Biochemist: The target is a dihydrodipicolinate synthase family protein from Actinomycetes, possibly just one domain of it: MTATSDPPPDTARFVAHLDARMRAGVLCFPLTPFTADGELDLGAFREYFAGQLEADPAAAFVACGTGEFFSLTLDEYSALLRTAVEVADGRVPVLAGVGYGWALARQFAERAVDAGADGGLLMPHYLVKA

The starting antibody Fv, numbered sequentially along each chain, is: VH: EVQLQQSGAELVKPGASVKLSCTASGFNTIYSQLHWVKQRPEQGLEWIGRINLAIGFSKYDPKFQGKATITADTSSNTAYLQLSSLTSEDTAVYYCARGNTLEYWGQGTTLTVSS VL: DIVLTQSQKFMSTSVGDRVSVTCKASQNLIIFLAWYQQKPGQSPKALIYSSSNRFSGVPDRFTGSGSGTDFTLTISNVQSEDLAEYFCQQYLQLPFTFGGGTKLEIK

In silico complex, binder last:
């Protein structure tokens, strides 16, 4: 998919809203649970993430460093994000980790968009600036 | 409580355009996706596309590219479906629905395209 | 596009019976399949998401099961108000797609 580079008219407003929200609240970096056999545990994640959202965080950064981004296949990543978006239900913005080299990052970004994520985080260290 | 209120029935001529609306109300909808779905008796349910109400970004089924345009007015929590170059194939009931799983549905808008 | 096939277009049952509606996907959906009920003249109503999770307010007699390519909606203790058409829908990938529907009739 060759996406247009022009942002929609409301993108600047959304970014300003997100920035104000993040300055006033707590950020959530959920863990990604796996079963003893190493399989992604979506049921456990659903319950765990719903609990995290009870605190009304400013945003949730799913599948980032603490969320085991580098341990997820594309299909696992998609499933995790769809579950997160489903649980958040439009109450809290869901941002997705995106990384690796250019070609893989594009594929992960496409999956994040398809799953309904509100944005992406290119490398977790961007948000951990002193 | 979440509610989706759709605009009223439309009777239009072939070749014209029409713009249907869907207004979402309720709390916790800032970051929600709103979808449009077409229903014809013999063709069942067809997903047209969706829009993120917060940022105005839309995605479409390729079959509706060029036919359908989905927009939103975030200040009024209203999404729009514009259908162009109408033909008899566009006669249908059009639903809006909210959420990644289409949890809430509007009442439907009947569009009739007739000479 | 992912094709969803509901092989039974019509099913007939009686109040108190147990009936199962099937949905087969052309691709592995993992668990990202939903079920909807549409009564005559009404909008669809969401029943099940993630294969087996009931939406709030859906009676316990509606049970979803399955994963991968084979999914089932089971209605136990069928009631007269369950007269409706039932659709499956996948939300694994865009475009989202629906099954052709199964009309449930009460004898």
């Amino acid at each position: 998919m060759t996406a247009t580079s022009d942002p929609p008219p409301d993108t600047a407003r959304f970014v300003a809203h997100l920035d104000a929200r993040m300055r006033a609240g707590v950020l959530c970096f959920p863990l990604t649970p796996f079963t003893a056999d190493g399989e992604l545990d979506l049921g456990a994640f659903r319950e765990y993430f719903a609990g995290q959202l009870e605190a009304d965080p400013a945003a949730a950064f799913v599948a980032c460093g603490t969320g085991e981004f580098f341990s997820l296949t594309l299909d696992e990543y998609s499933a995790l994000l769809r579950t997160a978006v489903e649980v958040a239900d439009g109450r809290v913005p869901v941002l997705a980790g995106v990384g690796y080299g250019w070609a893989l990052a594009r594929q992960f970004a496409e999956r994040a968009v398809d799953a309904g994520a509100d944005g992406g985080l290119l490398m977790p260290h961007y948000l951990v600036k002193a | 409580e979440v509610q989706l209120q759709q605009s009223g029935a439309e009777l239009v001529k072939p070749g014209a355009s029409v713009k249907l609306s869907c207004t979402a109300s309720g709390f916790n909808t800032i970051y929600s996706q709103l979808h449009w779905v077409k229903q014809r008796p013999e063709q069942g349910l067809e997903w047209i596309g969706r829009i993120n109400l917060a940022i105005g970004f839309s995605k479409y089924d390729p079959k509706f590219q060029g036919k359908a345009t989905i927009t939103a007015d975030t200040s009024s929590n209203t999404a729009y479906l514009q259908l162009s170059s109408l033909t008899s194939e566009d006669t249908a009931v059009y639903y809006c629905a909210r959420g990644n799983t289409l949890e809430y549905w509007g009442q439907g808008t009947t569009l009739t395209v007739s000479s | 596009d992912i094709v969803l096939t509901q092989s039974q277009k019509f099913m007939s049952t009686s109040v108190g019976d147990r009936v199962s509606v099937t949905c087969k996907a052309s691709q592995n959906l993992i668990i990202f399949l939903a079920w909807y009920q549409q009564k005559p003249g009404q909008s669809p109503k969401a029943l099940i998401y993630s294969s087996s999770n009931r939406f709030s307010g859906v009676p316990d007699r509606f049970t979803g099961s399955g994963s991968g390519t084979d999914f089932t909606l089971t209605i136990s203790n069928v009631q007269s108000e369950d007269l409706a058409e039932y659709f499956c829908q996948q939300y694994l990938q865009l475009p989202f797609t629906f099954g052709g529907g199964t009309k449930l009739e009460i004898k």

Structural biologist: Every structure and effect on binding here is computed, not measured.

Biochemist: True or false: light-chain I31->R/L94->I strengthens binding.

Structural biologist: False; predicted binding is essentially unchanged. In CDR-L1, I31 rests against target L42, whereas arginine finds no lasting partner. In CDR-L3, isoleucine at 94 meets target D114 just as leucine does. The L42 contact seems dispensable, and the starting design remains the parent.

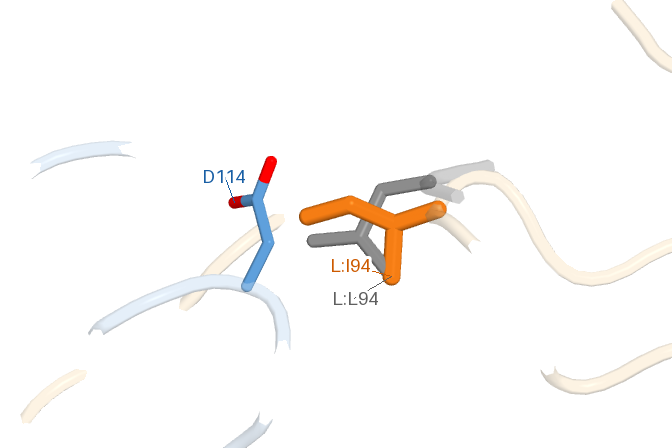
Light-chain L94->I beside target D114, with the old side chain gray, the new one orange and target residues blue. These views use one predicted model apiece and draw its polar contacts as dashes; the text goes by what most predictions agree on, which may be fewer bonds.

Biochemist: Does heavy-chain T29->N/L53->M impair binding?

Structural biologist: No, it improves predicted binding. In CDR-H1, T29 only grazes target G90, while asparagine hydrogen-bonds to the backbone of target D89 and lies against G90 and R91. Neither side chain at 53, in CDR-H2, holds a target contact. The amide's longer reach is a plausible explanation, though this design cannot separate the substitutions. Both go into the new parent.

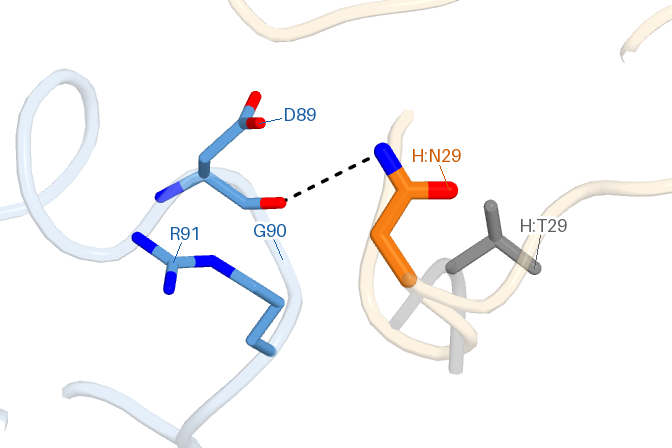
Heavy-chain T29->N with target D89, G90 and R91.

Biochemist: What's the verdict on light-chain N53->R?

Structural biologist: Neutral, with no predicted change. This CDR-L2 asparagine brushes target R46. Arginine packs against R46 but brings two positive charges together, so the effects may cancel. N53 stays.

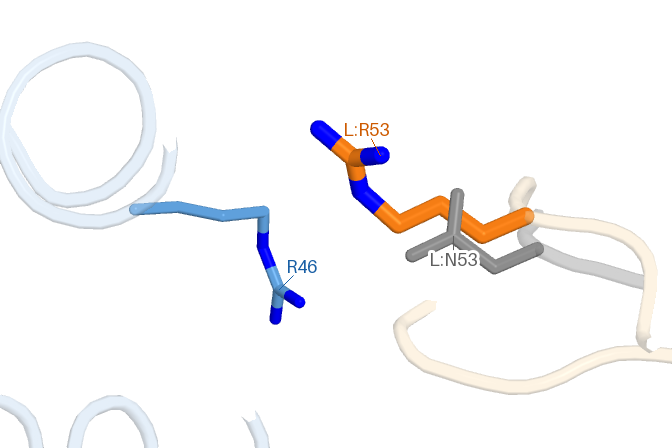
Light-chain N53->R with target R46.

Biochemist: Is the heavy-chain A54->N variant worth pursuing?

Structural biologist: Not for binding, which is predicted to stay level. Both side chains sit against target F14 from CDR-H2. Heavy-chain I55 gains contact with target T11, while heavy-chain N52 loses its hydrogen bond to target D118, perhaps an even trade. The parent keeps alanine.

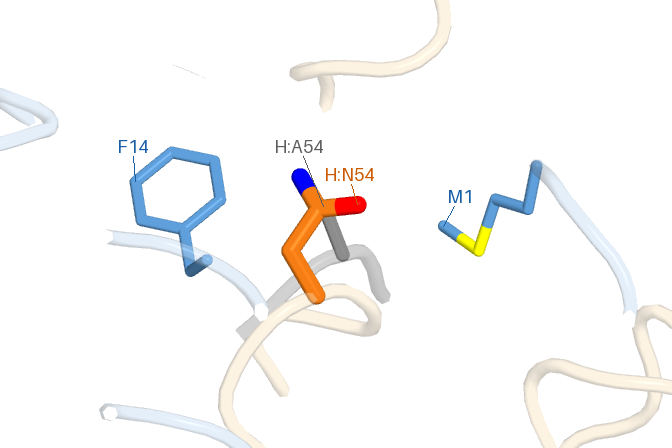
Heavy-chain A54->N with target M1 and F14.

Biochemist: True or false: heavy-chain Q33->D strengthens binding.

Structural biologist: False; modelled binding gets weaker. Glutamine lightly touches target G116, while the shorter aspartate makes no stable contact. The parent's salt bridge between heavy-chain K59 and target D114 also disappears. A negative charge probably suits this region poorly, given the target's D114 and D118. Q33 is retained.

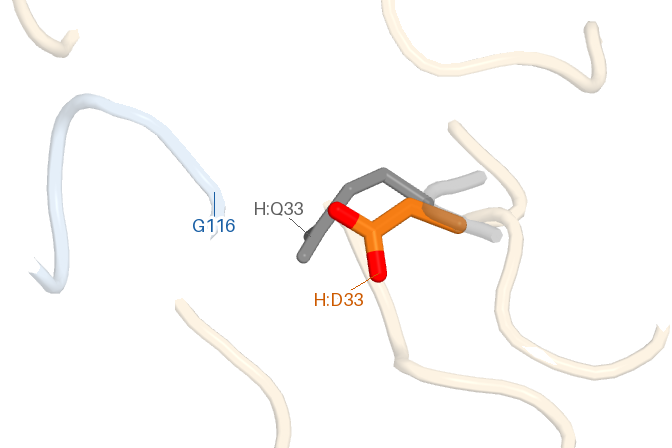
Heavy-chain Q33->D with target G116.

Biochemist: Does heavy-chain N100->D/light-chain L94->F impair binding?

Structural biologist: Yes, predicted binding is severely impaired. In the parent, N100 of CDR-H3 lies against target V85 and E86, and L94 against target D114. The variant has no reliable placement on the target, so its contacts cannot be read. Aspartate might be repelled by E86, and phenylalanine might be too bulky, but the pair doesn't apportion blame. Neither is kept.

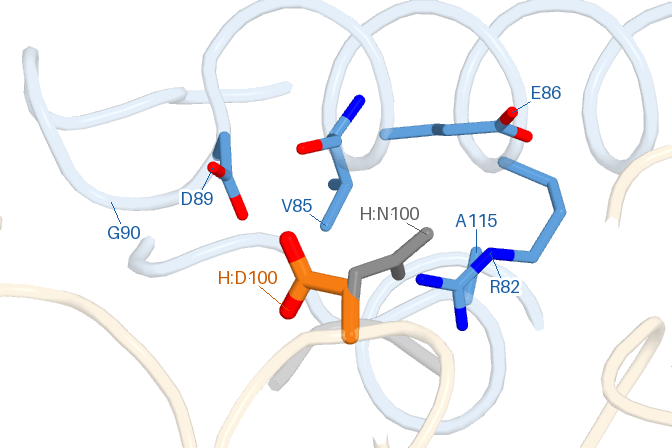
Heavy-chain N100->D with target R82, V85, E86, D89, G90 and A115.

Biochemist: What's the verdict on light-chain L94->F alone?

Structural biologist: Unfavourable, with weaker predicted binding. The ring still meets target D114, but heavy-chain K59 loses contact with target V113, and light-chain Y49 with target E86. Its bulk may shift the whole Fv, even though repulsion between heavy-chain R50 and target R82 eases. The loss is smaller than the pair's, suggesting that heavy-chain D100 adds harm there. Leucine stays.

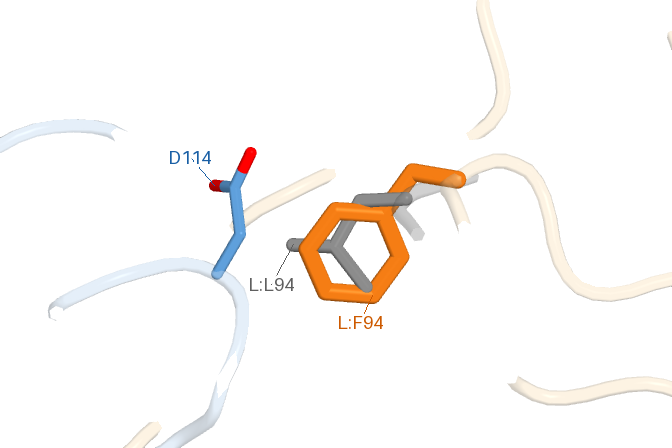
Light-chain L94->F with target D114.

Biochemist: Is the heavy-chain I55->K variant worth pursuing?

Structural biologist: No, it is predicted to bind far worse. This CDR-H2 isoleucine makes a hydrophobic contact with target F14. With lysine, no trustworthy bound arrangement emerges. Putting a charge against that aromatic patch probably costs too much, despite the acidic target residues nearby. The parent stands.

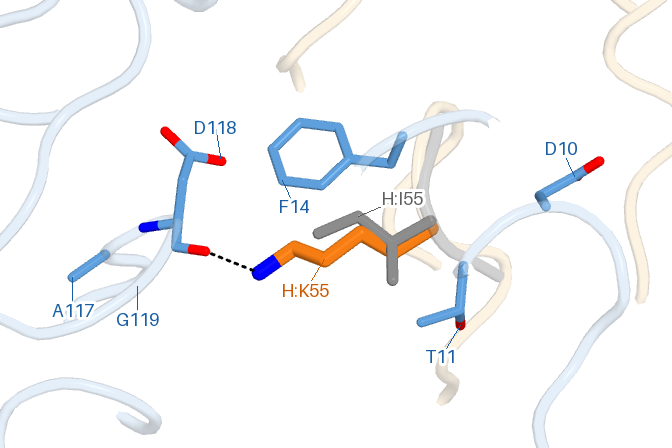
Heavy-chain I55->K with target D10, T11, F14, A117, D118 and G119.

Biochemist: True or false: heavy-chain N29->V strengthens binding.

Structural biologist: False; computed binding falls sharply. Valine loses the hydrogen bond to the target's D89 backbone and the contact with R91, and merely skims G90, as threonine does. Heavy-chain R98 gains a salt bridge and backbone hydrogen bond with target D89, and light-chain I31 touches target L42, without making up the loss. This supports a real role for the amide, so N29 stays.

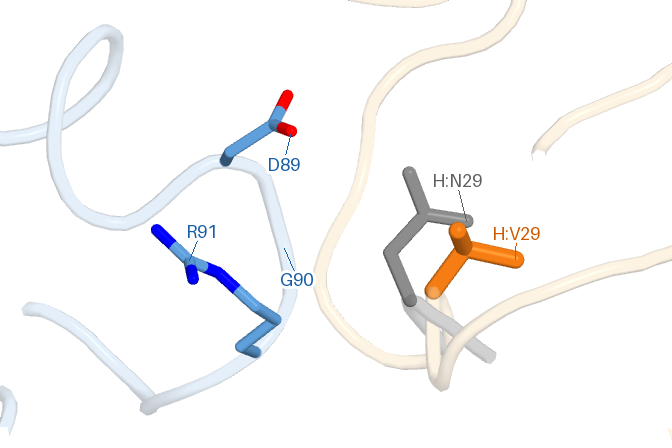
Heavy-chain N29->V with target D89, G90 and R91.

Biochemist: Does heavy-chain N52->K impair binding?

Structural biologist: No, binding is expected to improve. Asparagine in CDR-H2 hydrogen-bonds to target D118; lysine forms a salt bridge with it and hydrogen-bonds to the target's G116 backbone. Heavy-chain N29 also engages target D89 more fully. Heavy-chain R50 gives up a hydrogen bond to the target's D114 backbone but escapes the like charge of R82. A long, positive side chain seems well matched to this acidic loop, and this design becomes the parent.

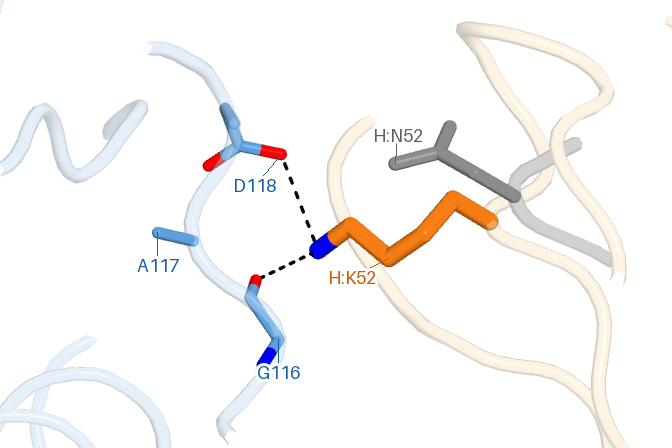
Heavy-chain N52->K with target G116, A117 and D118.

Biochemist: What's the verdict on heavy-chain A54->M?

Structural biologist: Neutral. Predicted binding is unchanged. Methionine keeps alanine's contact with target F14 and extends to H17, to no evident benefit. With asparagine also tolerated, this position seems permissive. Alanine remains.

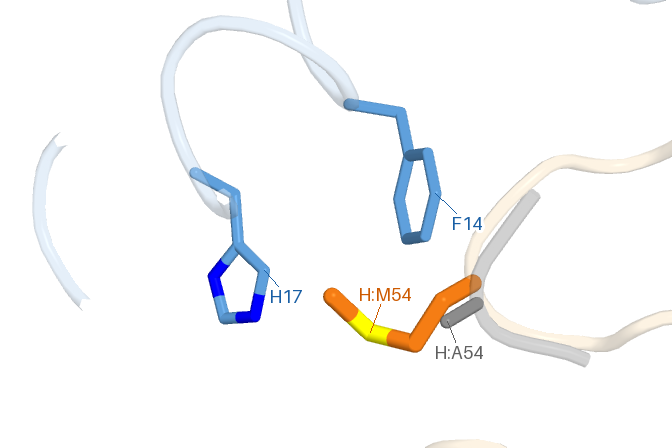
Heavy-chain A54->M with target F14 and H17.

Biochemist: Is the heavy-chain Y31->F variant worth pursuing?

Structural biologist: No, it binds worse in the prediction. This CDR-H1 tyrosine nestles among target F14, H17 and G90 to P93. Phenylalanine keeps most of that packing and the backbone hydrogen bond to G90, trading R91 for R21 and D118. But without the hydroxyl, the hydrogen bond to H17 goes, and heavy-chain N29 loses its added contacts with target D89. The hydroxyl probably helps position the loop, so tyrosine stays.

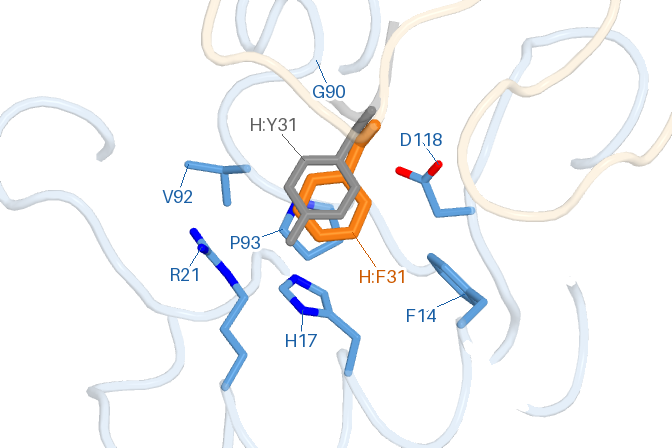
Heavy-chain Y31->F with target F14, H17, R21, G90, V92, P93 and D118.

Biochemist: True or false: heavy-chain G99->S/L102->M strengthens binding.

Structural biologist: False; modelled binding is about the same. Neither original CDR-H3 residue has a persistent target contact. Serine adds a hydrogen bond to target D89, methionine adds no contact, and packing against target E86 passes from heavy-chain N100 to T101. The contacts don't explain why the extra bond brings no gain. Neither substitution is carried forward.

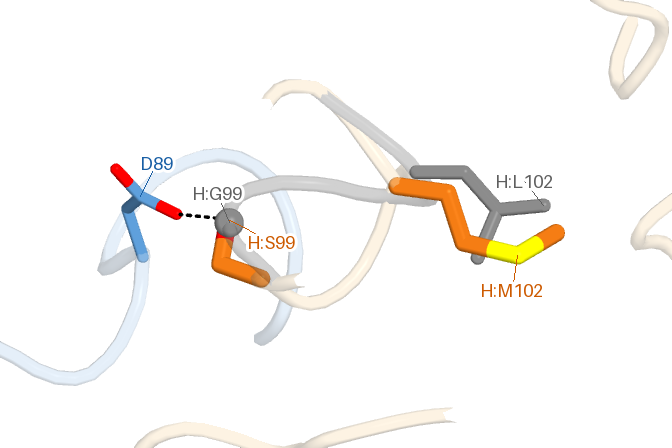
Heavy-chain G99->S/L102->M with target D89.

Biochemist: Does heavy-chain G56->F impair binding?

Structural biologist: Yes, predicted binding is impaired. Glycine just brushes target P8. Phenylalanine lies against target D10, a poor partner for a nonpolar ring, while heavy-chain I55 loses contact with target D118. CDR-H2 may need glycine's small size or backbone freedom here, and the parent keeps it.

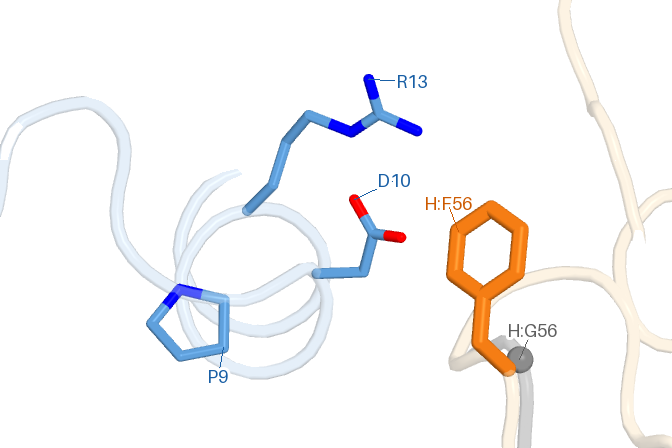
Heavy-chain G56->F with target P9, D10 and R13.

Biochemist: Which design comes out best overall?

Structural biologist: Heavy-chain T29->N/N52->K/L53->M, predicted to bind far better than the start, with moderate confidence in the modelled interface. Its sequence is: VH: EVQLQQSGAELVKPGASVKLSCTASGFNNIYSQLHWVKQRPEQGLEWIGRIKMAIGFSKYDPKFQGKATITADTSSNTAYLQLSSLTSEDTAVYYCARGNTLEYWGQGTTLTVSS VL: DIVLTQSQKFMSTSVGDRVSVTCKASQNLIIFLAWYQQKPGQSPKALIYSSSNRFSGVPDRFTGSGSGTDFTLTISNVQSEDLAEYFCQQYLQLPFTFGGGTKLEIK

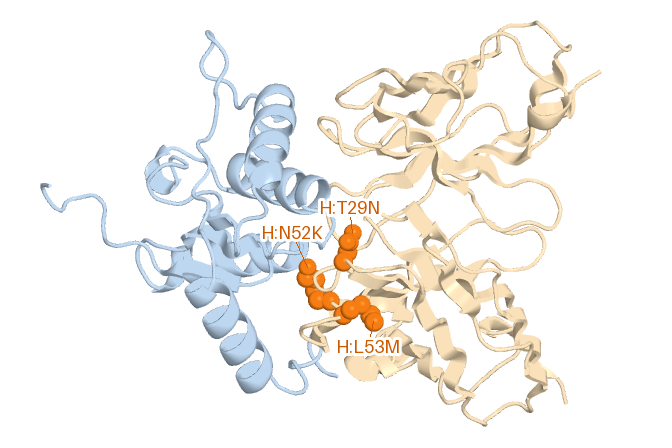
The whole final complex, with the target pale blue, the binder pale orange and side chains that differ from the start as orange spheres.

Biochemist: What does this target want from a binder?

Structural biologist: The predictions favor heavy-chain side chains matched to three patches. The target's D89 to R91 loop takes an amide at 29. The surface around target F14 and H17 takes tyrosine, hydroxyl included, at 31 and hydrophobic isoleucine at 55. Target D118 and D114 pair with lysines at 52 and 59.

Light-chain F32, Y49, S50, Y91 and F96 cover the target helix bearing R82 and E86, though their importance is untested. Light-chain 94 suits an aliphatic side chain, while heavy-chain 54 and light-chain 53 have some latitude.

The predictions disfavor aspartate at heavy-chain 33 and probably 100, valine at 29, lysine at 55, and phenylalanine at heavy-chain 31, heavy-chain 56 or light-chain 94. Extra contact alone brings no dependable gain; charge and hydrogen bonds appear to help when they meet the right partner without disturbing their neighbours.